# Fitting a minibinder to a Desulfovibrio carrier domain

A glutamate sits on a helix in the middle of this site, ringed by charged and greasy side chains from the starting binder. The target is a carrier domain-containing protein from Desulfovibrio, and the binder is a 93-residue helical miniprotein. Every structure and outcome here is computed, not measured.

Target sequence: MRYDEISLKVREIVAHLFERDAATLSDDTLLMQDLPCESIDLLEVGVQLGATFHIFVDEERAFLRSLRYQLASAPDAAAFLREHYGHLDEARRQQLAAYYTDADGMALQSPLTLGDIAHWVEQALAATRQDA

Starting binder: HSKLSKKEKEKMIEYFAELFYDEAYDVLDYILENINDPKVKEAAKKLIESGFDEEAFKELVKAAEETDDKELIYKVKKLYKIFKELKELKENN

Structure prediction before any mutation:
Amino acid sequence: MRYDEISLKVREIVAHLFERDAATLSDDTLLMQDLPCESIDLLEVGVQLGATFHIFVDEERAFLRSLRYQLASAPDAAAFLREHYGHLDEARRQQLAAYYTDADGMALQSPLTLGDIAHWVEQALAATRQDA
Amino acid sequence: HSKLSKKEKEKMIEYFAELFYDEAYDVLDYILENINDPKVKEAAKKLIESGFDEEAFKELVKAAEETDDKELIYKVKKLYKIFKELKELKENN
Repeated sequence: MRYDEISLKVREIVAHLFERDAATLSDDTLLMQDLPCESIDLLEVGVQLGATFHIFVDEERAFLRSLRYQLASAPDAAAFLREHYGHLDEARRQQLAAYYTDADGMALQSPLTLGDIAHWVEQALAATRQDA
Repeated sequence: HSKLSKKEKEKMIEYFAELFYDEAYDVLDYILENINDPKVKEAAKKLIESGFDEEAFKELVKAAEETDDKELIYKVKKLYKIFKELKELKENN
């Protein structure tokens, strides 16, 4: 399945769940800030992703769950992200590292985007693909 | 070839069911500790005691809808929606 098709299906799932027009959503849409999304909503997104794509949804990686705490425990954030979040490109990994390194005491919301989910789904589909 | 075998799909459904119960018990524990409405509390207890019987779930939804607590109503209705989605996935496997 092509990335554009995956990204569209992810947007359609989220649009339906939040009663939005899919055309107003993009890879840059912030789930926790723009919808907004709560943990119970992410659970339903996960269920619908599994049902739609026929994949086992690893919410830890797909939804960046606990990423803040994972990075706080990692001696090298860039290396950790390369090893565990390889579905994200280098620019996005650098952005996430910078976001969570700004520890000025503010309550940080998850920076999860629809693009992050779509890239995870693309990697999951590639890993479960059986070649003819 | 399908992307998931029938056995793998069953494991996926069980995984989501475990996540569902974790979320559901967080909400039910919150109700029992913090919500003063006796109909909501009684319906929450019945849902736990019944092992998540669907009729008991519907009673909790109805009790929540009779309050003016919009966040409670939203969460309880969402839990019920996900419960039904998981049942449907299991029945279609």

That glutamate is the target's E44. It lies between acidic E38 and D41 on one side and a nonpolar stretch around V47 on the other, with a loop from H54 to D58 nearby. The binder meets this surface mainly with helices 1 and 4. Each trial makes one mutation in the incumbent, the best design so far, and is judged against it.

## Helix 4 along the target's central helix

Problem 1. The claim is that E85->A makes a better binder than the incumbent. Agree or disagree?

Solution. Disagree; it is predicted to bind worse. The binder's E85 packs against target E44, despite their like charges, and hydrogen-bonds to Q48. Alanine only grazes target V47 and Q48, and binder K81 stops packing on E44. The lost reach seems to outweigh any relief from repulsion.

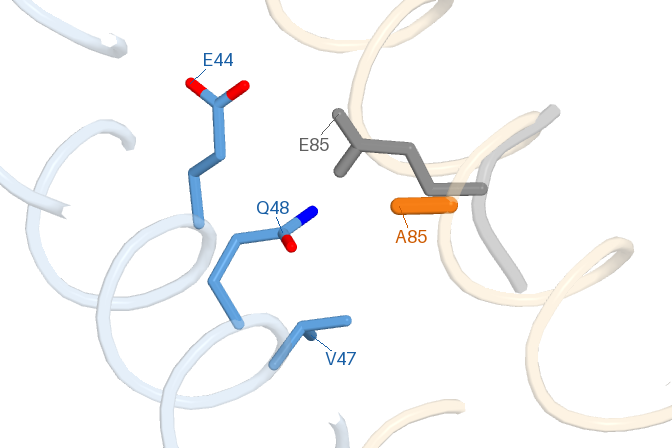
The mutation E85->A near target E44, V47 and Q48, with the old side chain gray, the new one orange and target residues blue. Dashes in these pictures mark polar contacts in a single prediction; the description keeps to bonds found in a majority of the models.

Problem 2. In which direction does K75->E shift affinity for the target?

Solution. Downward; predicted affinity drops sharply. The binder's K75 forms a salt bridge with target E38, and the variant cannot be placed reliably on the target. Reversing the charge probably turns attraction into repulsion.

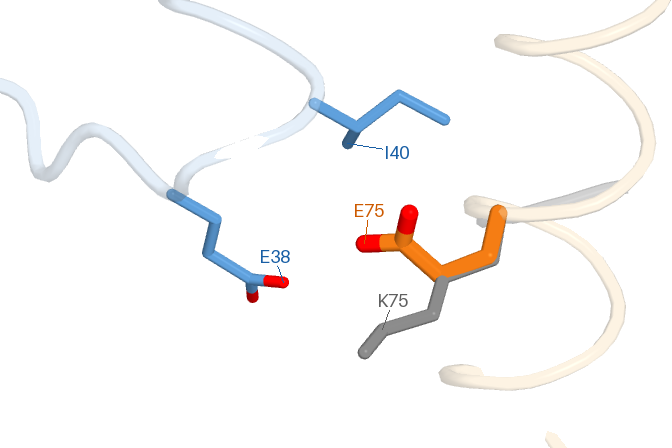
K75->E on the incumbent's pose, beside target E38 and I40.

Problem 3. Pick the right word for the L89->I variant's binding: stronger or weaker?

Solution. Weaker, by prediction. Leucine rests on target A51, whereas isoleucine only brushes V47 and A51. Branching closer to the backbone may leave it short of the surface. A new contact between binder K11 and target F56 does not make up the difference.

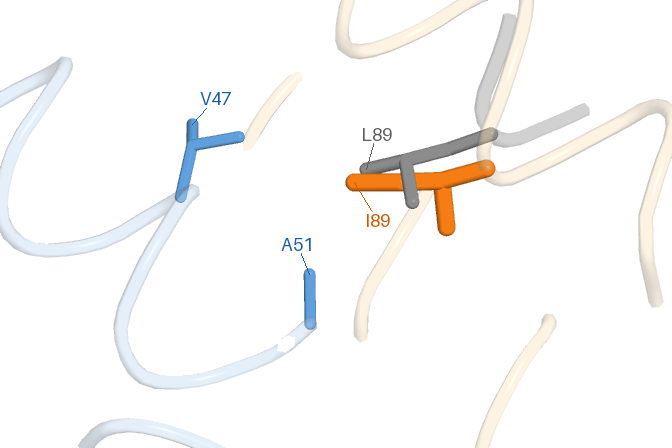
L89->I with target V47 and A51.

Problem 4. Does I82->L improve binding to the target?

Solution. No, modelled binding is much worse. The binder's I82 sits centrally against target I40, L43 and E44, and leucine yields no dependable complex. Since the two are isomers, this spot appears to select for shape as well as greasiness.

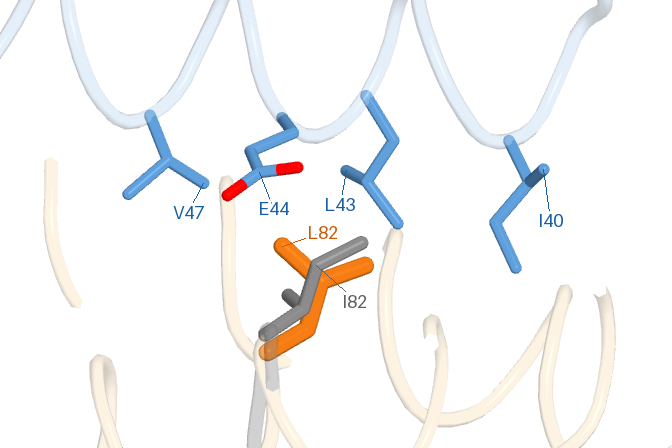
I82->L on the incumbent's pose, among target I40, L43, E44 and V47.

Problem 5. Someone claims that K78->R beats the incumbent. Do you agree?

Solution. Disagree; it is expected to bind far worse. The lysine lies across target I40 and makes salt bridges with D41 and E44. Arginine keeps the charge, yet its docking is uncertain. Its broad, flat tip may not fit where lysine's small amino group does.

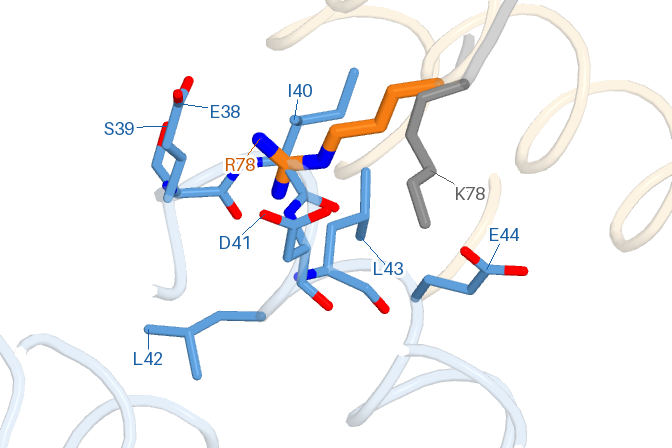
K78->R on the incumbent's pose, facing target I40, D41 and E44.

## Helices 1 and 4 on either side of the site

Problem 6. Which way does Y15->L, on helix 1, move affinity?

Solution. Downward, and steeply, in the prediction. The tyrosine packs against F56 in the target's loop, and with leucine no credible binding arrangement emerges. A smaller aliphatic side chain probably cannot replace the ring's broad contact.

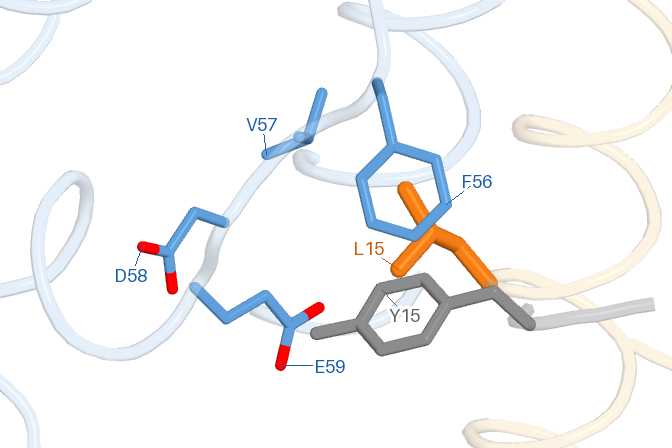
Y15->L on the incumbent's pose, beside target F56, V57, D58 and E59.

Problem 7. Is the L19->A variant's binding stronger or weaker?

Solution. Predicted binding is weaker. The binder's L19 lies against target L43 and E59, while alanine scarcely reaches L43. Binder Y15 gains packing and a hydrogen bond with E59, but these apparently fail to repay the lost nonpolar bulk.

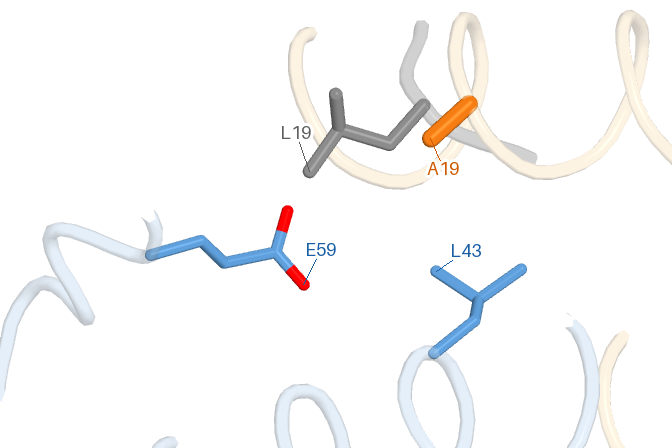
L19->A with target L43 and E59.

Problem 8. Does K78->W help binding?

Solution. No, it is predicted to do heavy damage, and the complex is too uncertain to read. Tryptophan cannot make lysine's salt bridges to target D41 and E44, and it adds bulk above I40. Together with the arginine result, this suggests the position needs a side chain that is both slender and positive.

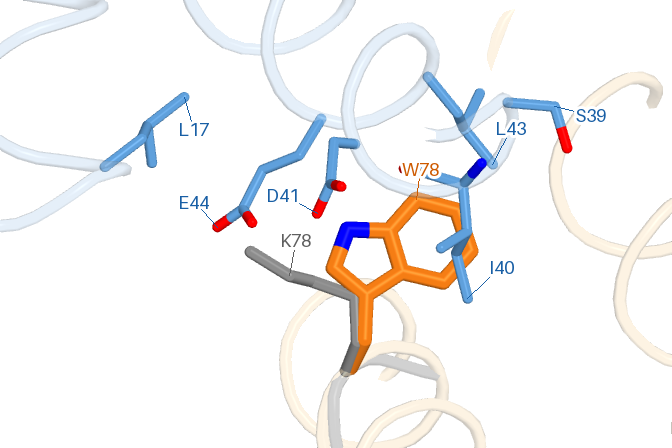
K78->W on the incumbent's pose, near target I40, D41, L43 and E44.

Problem 9. The claim is that K81->M, on helix 4, outdoes the incumbent. Agree or disagree?

Solution. Disagree; computed binding is far worse. The binder's K81 packs on target E44 and forms a salt bridge with it. The methionine variant finds no trustworthy placement. Methionine has a similar shape but no charge, so the charge is probably what matters.

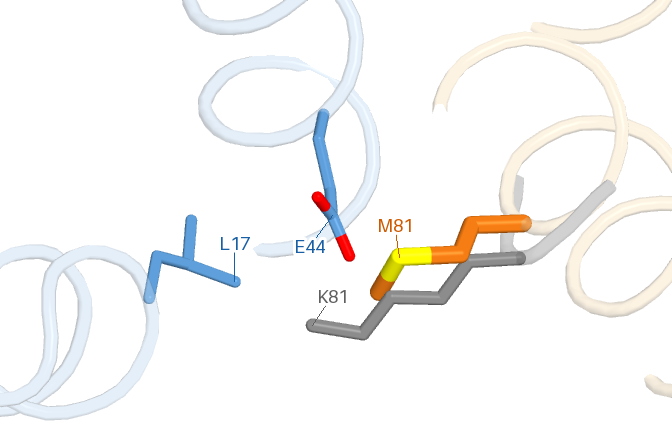
K81->M on the incumbent's pose, with target L17 and E44.

## The N-terminal loop and the flanks of helix 4

Problem 10. Predict the direction in which K3->N shifts affinity.

Solution. Neither direction; affinity is expected to stay about level. From the binder's N-terminal loop, K3 only skims target H54 and T128. Asparagine packs on both and hydrogen-bonds to the backbone of target F53. Such contacts at an exposed edge may be worth little, and the mutation is not kept.

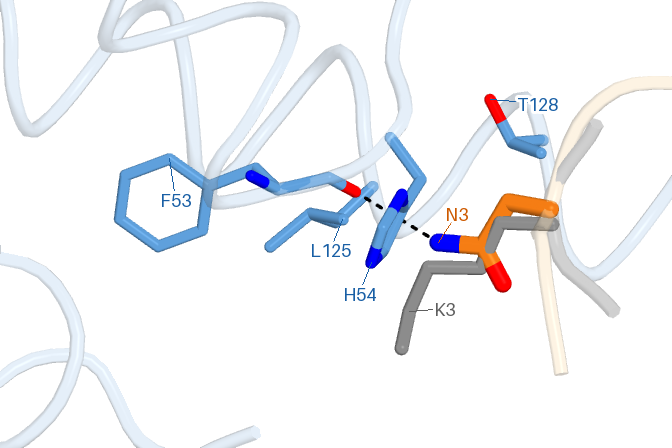
K3->N near target F53, H54 and T128.

Problem 11. Which word fits binding after L86->V: stronger or weaker?

Solution. Weaker, as modelled. Leucine reaches target V47, but the shorter valine holds no lasting contact with the target. Binder F16 also loses its packing on target V57, so shortening one side chain may loosen its surroundings too.

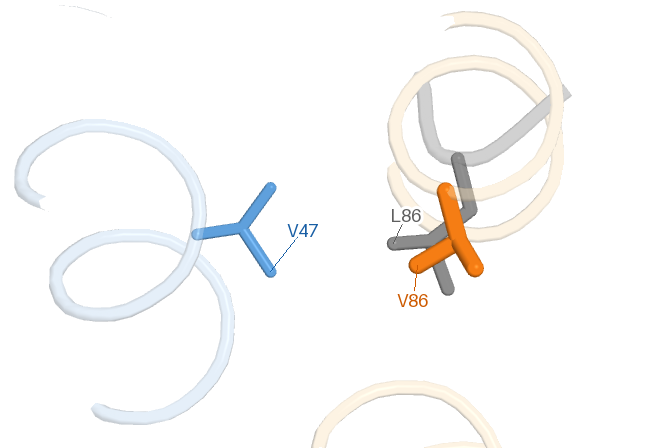
L86->V opposite target V47.

Problem 12. Does K75->Y improve binding?

Solution. No, predicted binding becomes much worse. Tyrosine cannot form lysine's salt bridge with target E38, and the variant's position on the target is unresolved. Neutral and acidic replacements both fare badly, which suggests that positive charge is useful here.

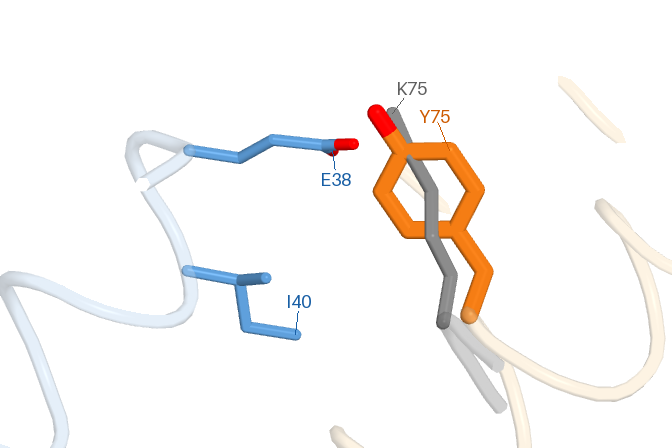
K75->Y on the incumbent's pose, beside target E38 and I40.

Problem 13. Suppose E85->T is claimed to be the better binder. Agree or disagree?

Solution. Disagree; the prediction is weaker binding. Threonine gives up glutamate's packing on target E44 and its hydrogen bond to Q48, and makes only glancing contact with V47 and Q48. Binder K78 gains packing on E44, but like alanine, threonine seems too short. The starting design remains the incumbent.

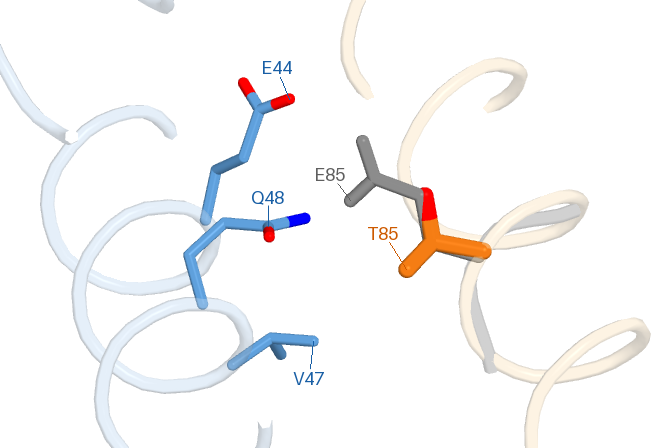
E85->T near target E44, V47 and Q48.

## Around the target's V47 and its neighbouring loop

Problem 14. In which direction does F16->Q, on helix 1, shift affinity?

Solution. Downward; a large drop is predicted. The phenylalanine covers target G46, V47 and V57, and the glutamine variant has no reliable docked structure. Glutamine presumably gives up the ring's packing without supplying a strong interaction in return.

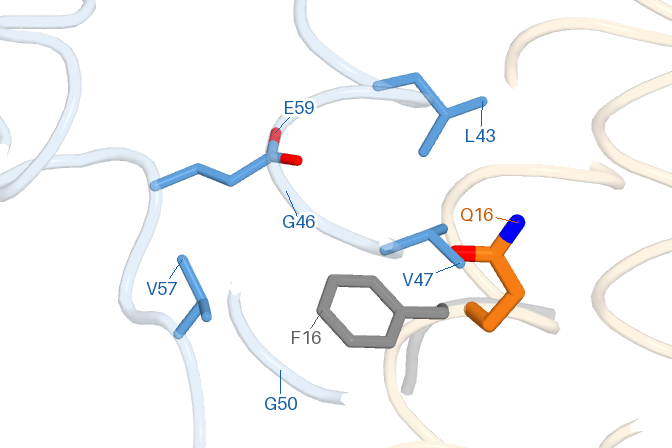
F16->Q on the incumbent's pose, near target G46, V47, V57 and E59.

Problem 15. Pick the word for binding after M12->H, on helix 1: stronger or weaker?

Solution. Stronger, by prediction. Methionine rests only on target G50. Histidine keeps that contact, adds packing on F56 and V57, and hydrogen-bonds to the V57 backbone. Nearby, binder Y15 gains packing and a hydrogen bond with target E59, and binder F16 reaches target L43. A ring with a polar edge seems well suited to this loop's exposed backbone. This variant becomes the incumbent.

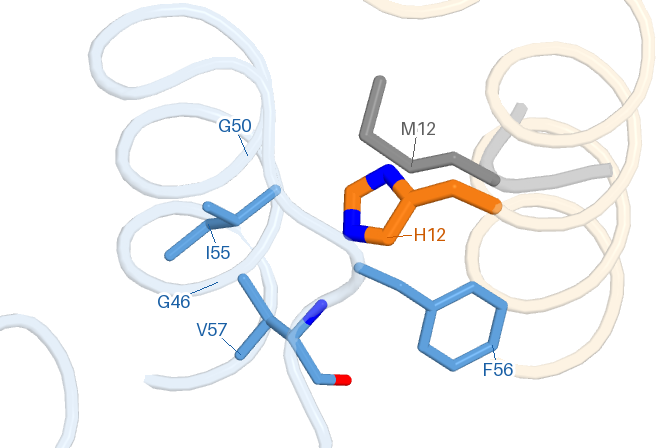
M12->H with target G50, F56 and V57.

Problem 16. Does K3->N improve binding now that the binder carries H12?

Solution. No, it is roughly neutral in the model. Lysine has no persistent target contact here, and asparagine settles against target H54. The added edge contact again seems to count for little, so K3 stays.

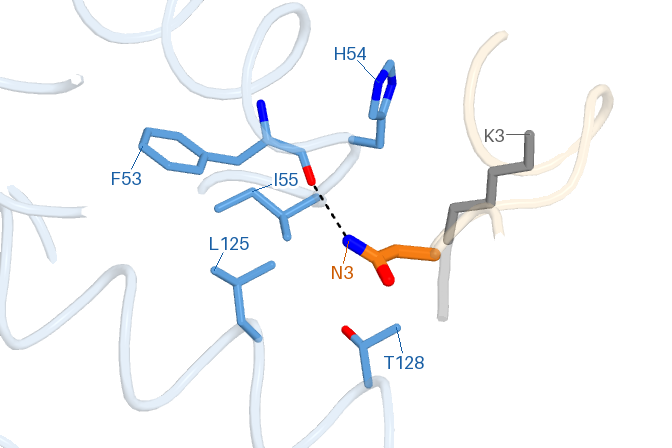
K3->N near target F53, H54 and I55.

Problem 17. The claim is that E85->M binds better than the incumbent. Agree or disagree?

Solution. Agree, it is predicted to bind better. Methionine loses glutamate's hydrogen bond to target Q48 but packs along E44, V47 and Q48. Binder K78 gains packing on E44, while binder I82 loses it on target I40. Unlike alanine and threonine, methionine removes the like charge while keeping its reach, which probably explains the gain. The incumbent now carries H12 and M85.

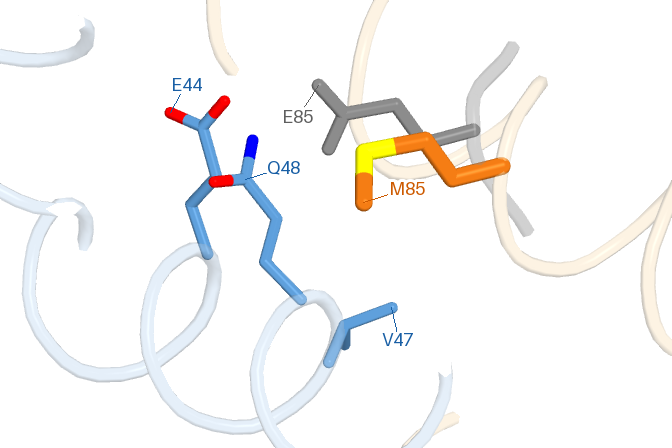
E85->M against target E44, V47 and Q48.

Problem 18. Which way does H12->G move affinity?

Solution. Downward; computed affinity falls a long way. Histidine's packing on target F56 and V57 and its hydrogen bond to the V57 backbone give way to a faint touch on F56. Glycine may also destabilize helix 1. The incumbent keeps H12.

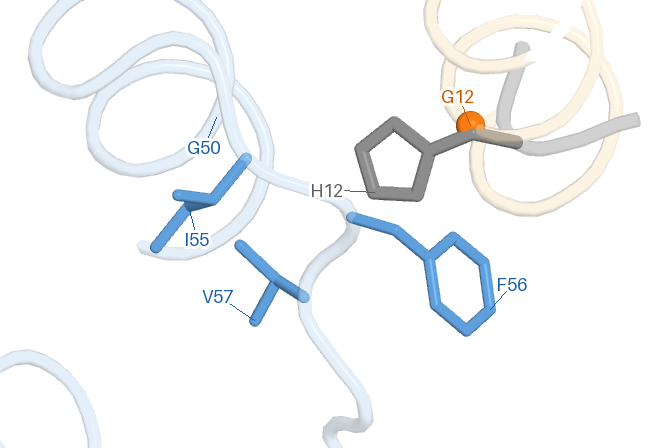
H12->G near target G50, F56 and V57.

Problem 19. Is binding after F16->R stronger or weaker?

Solution. Much stronger, according to the prediction. Phenylalanine packs on target L43, G46, V47 and V57. Arginine packs on G46 and E59, hydrogen-bonds to the V57 backbone and forms a salt bridge with E59. Binder Y15 shifts its packing from target E59 to D58, and binder L86 loses contact with target V47. Arginine's length and charge probably buy polar contacts that outweigh the lost ring. Glutamine lacks both, although it was tried before H12 and M85 were present. This mutation is kept.

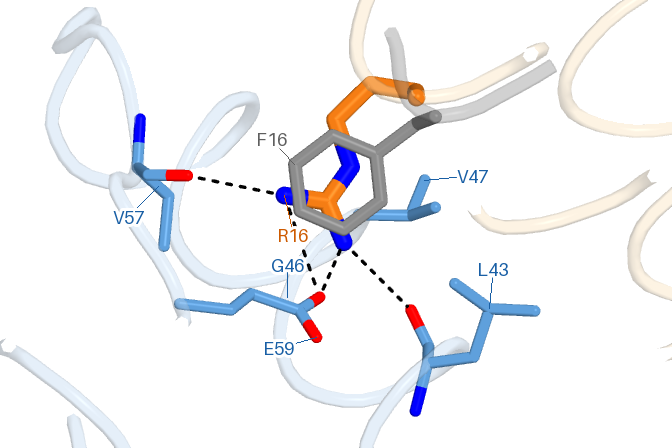
F16->R with target G46, V47, V57 and E59.

## The whole interface

The best design combines M12->H, E85->M and F16->R. It is predicted to bind far better than the start, and its interface is modelled with confidence.

Final binder: HSKLSKKEKEKHIEYRAELFYDEAYDVLDYILENINDPKVKEAAKKLIESGFDEEAFKELVKAAEETDDKELIYKVKKLYKIFKMLKELKENN

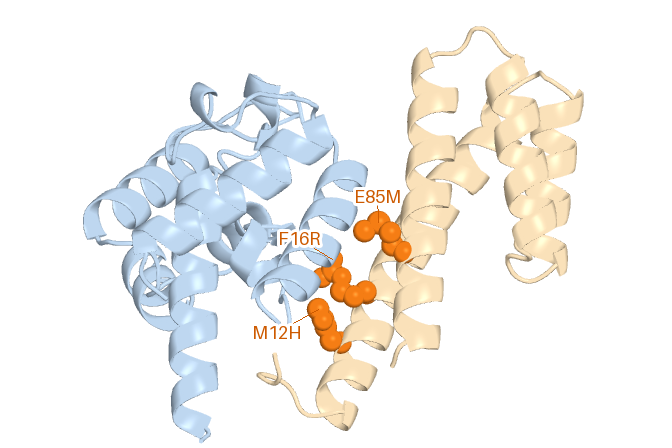
The final complex, with the target pale blue, the binder pale orange and side chains that differ from the start shown as orange spheres.

At the target's acidic patch, the predictions favor lysines at binder positions 78 and 81, pairing with D41 and E44. They also favor lysine at 75, although its bridge to target E38 is not among the final contacts. Over the target's central helix, they favor isoleucine at 82, leucine at 19 and a long, uncharged methionine at 85. The leucines at 86 and 89 outperform their replacements in the starting design, but neither is a clear contact at the end.

Along the target's F56 to E59 stretch, the predictions favor tyrosine at binder position 15, with histidine at 12 and arginine at 16 both bonding to the V57 backbone and the arginine also pairing with E59. Position 3 matters little. The predictions argue against shortening side chains that reach the target, removing positive charge opposite its acids, and assuming that a similar residue, such as leucine for isoleucine or arginine for lysine, will fit.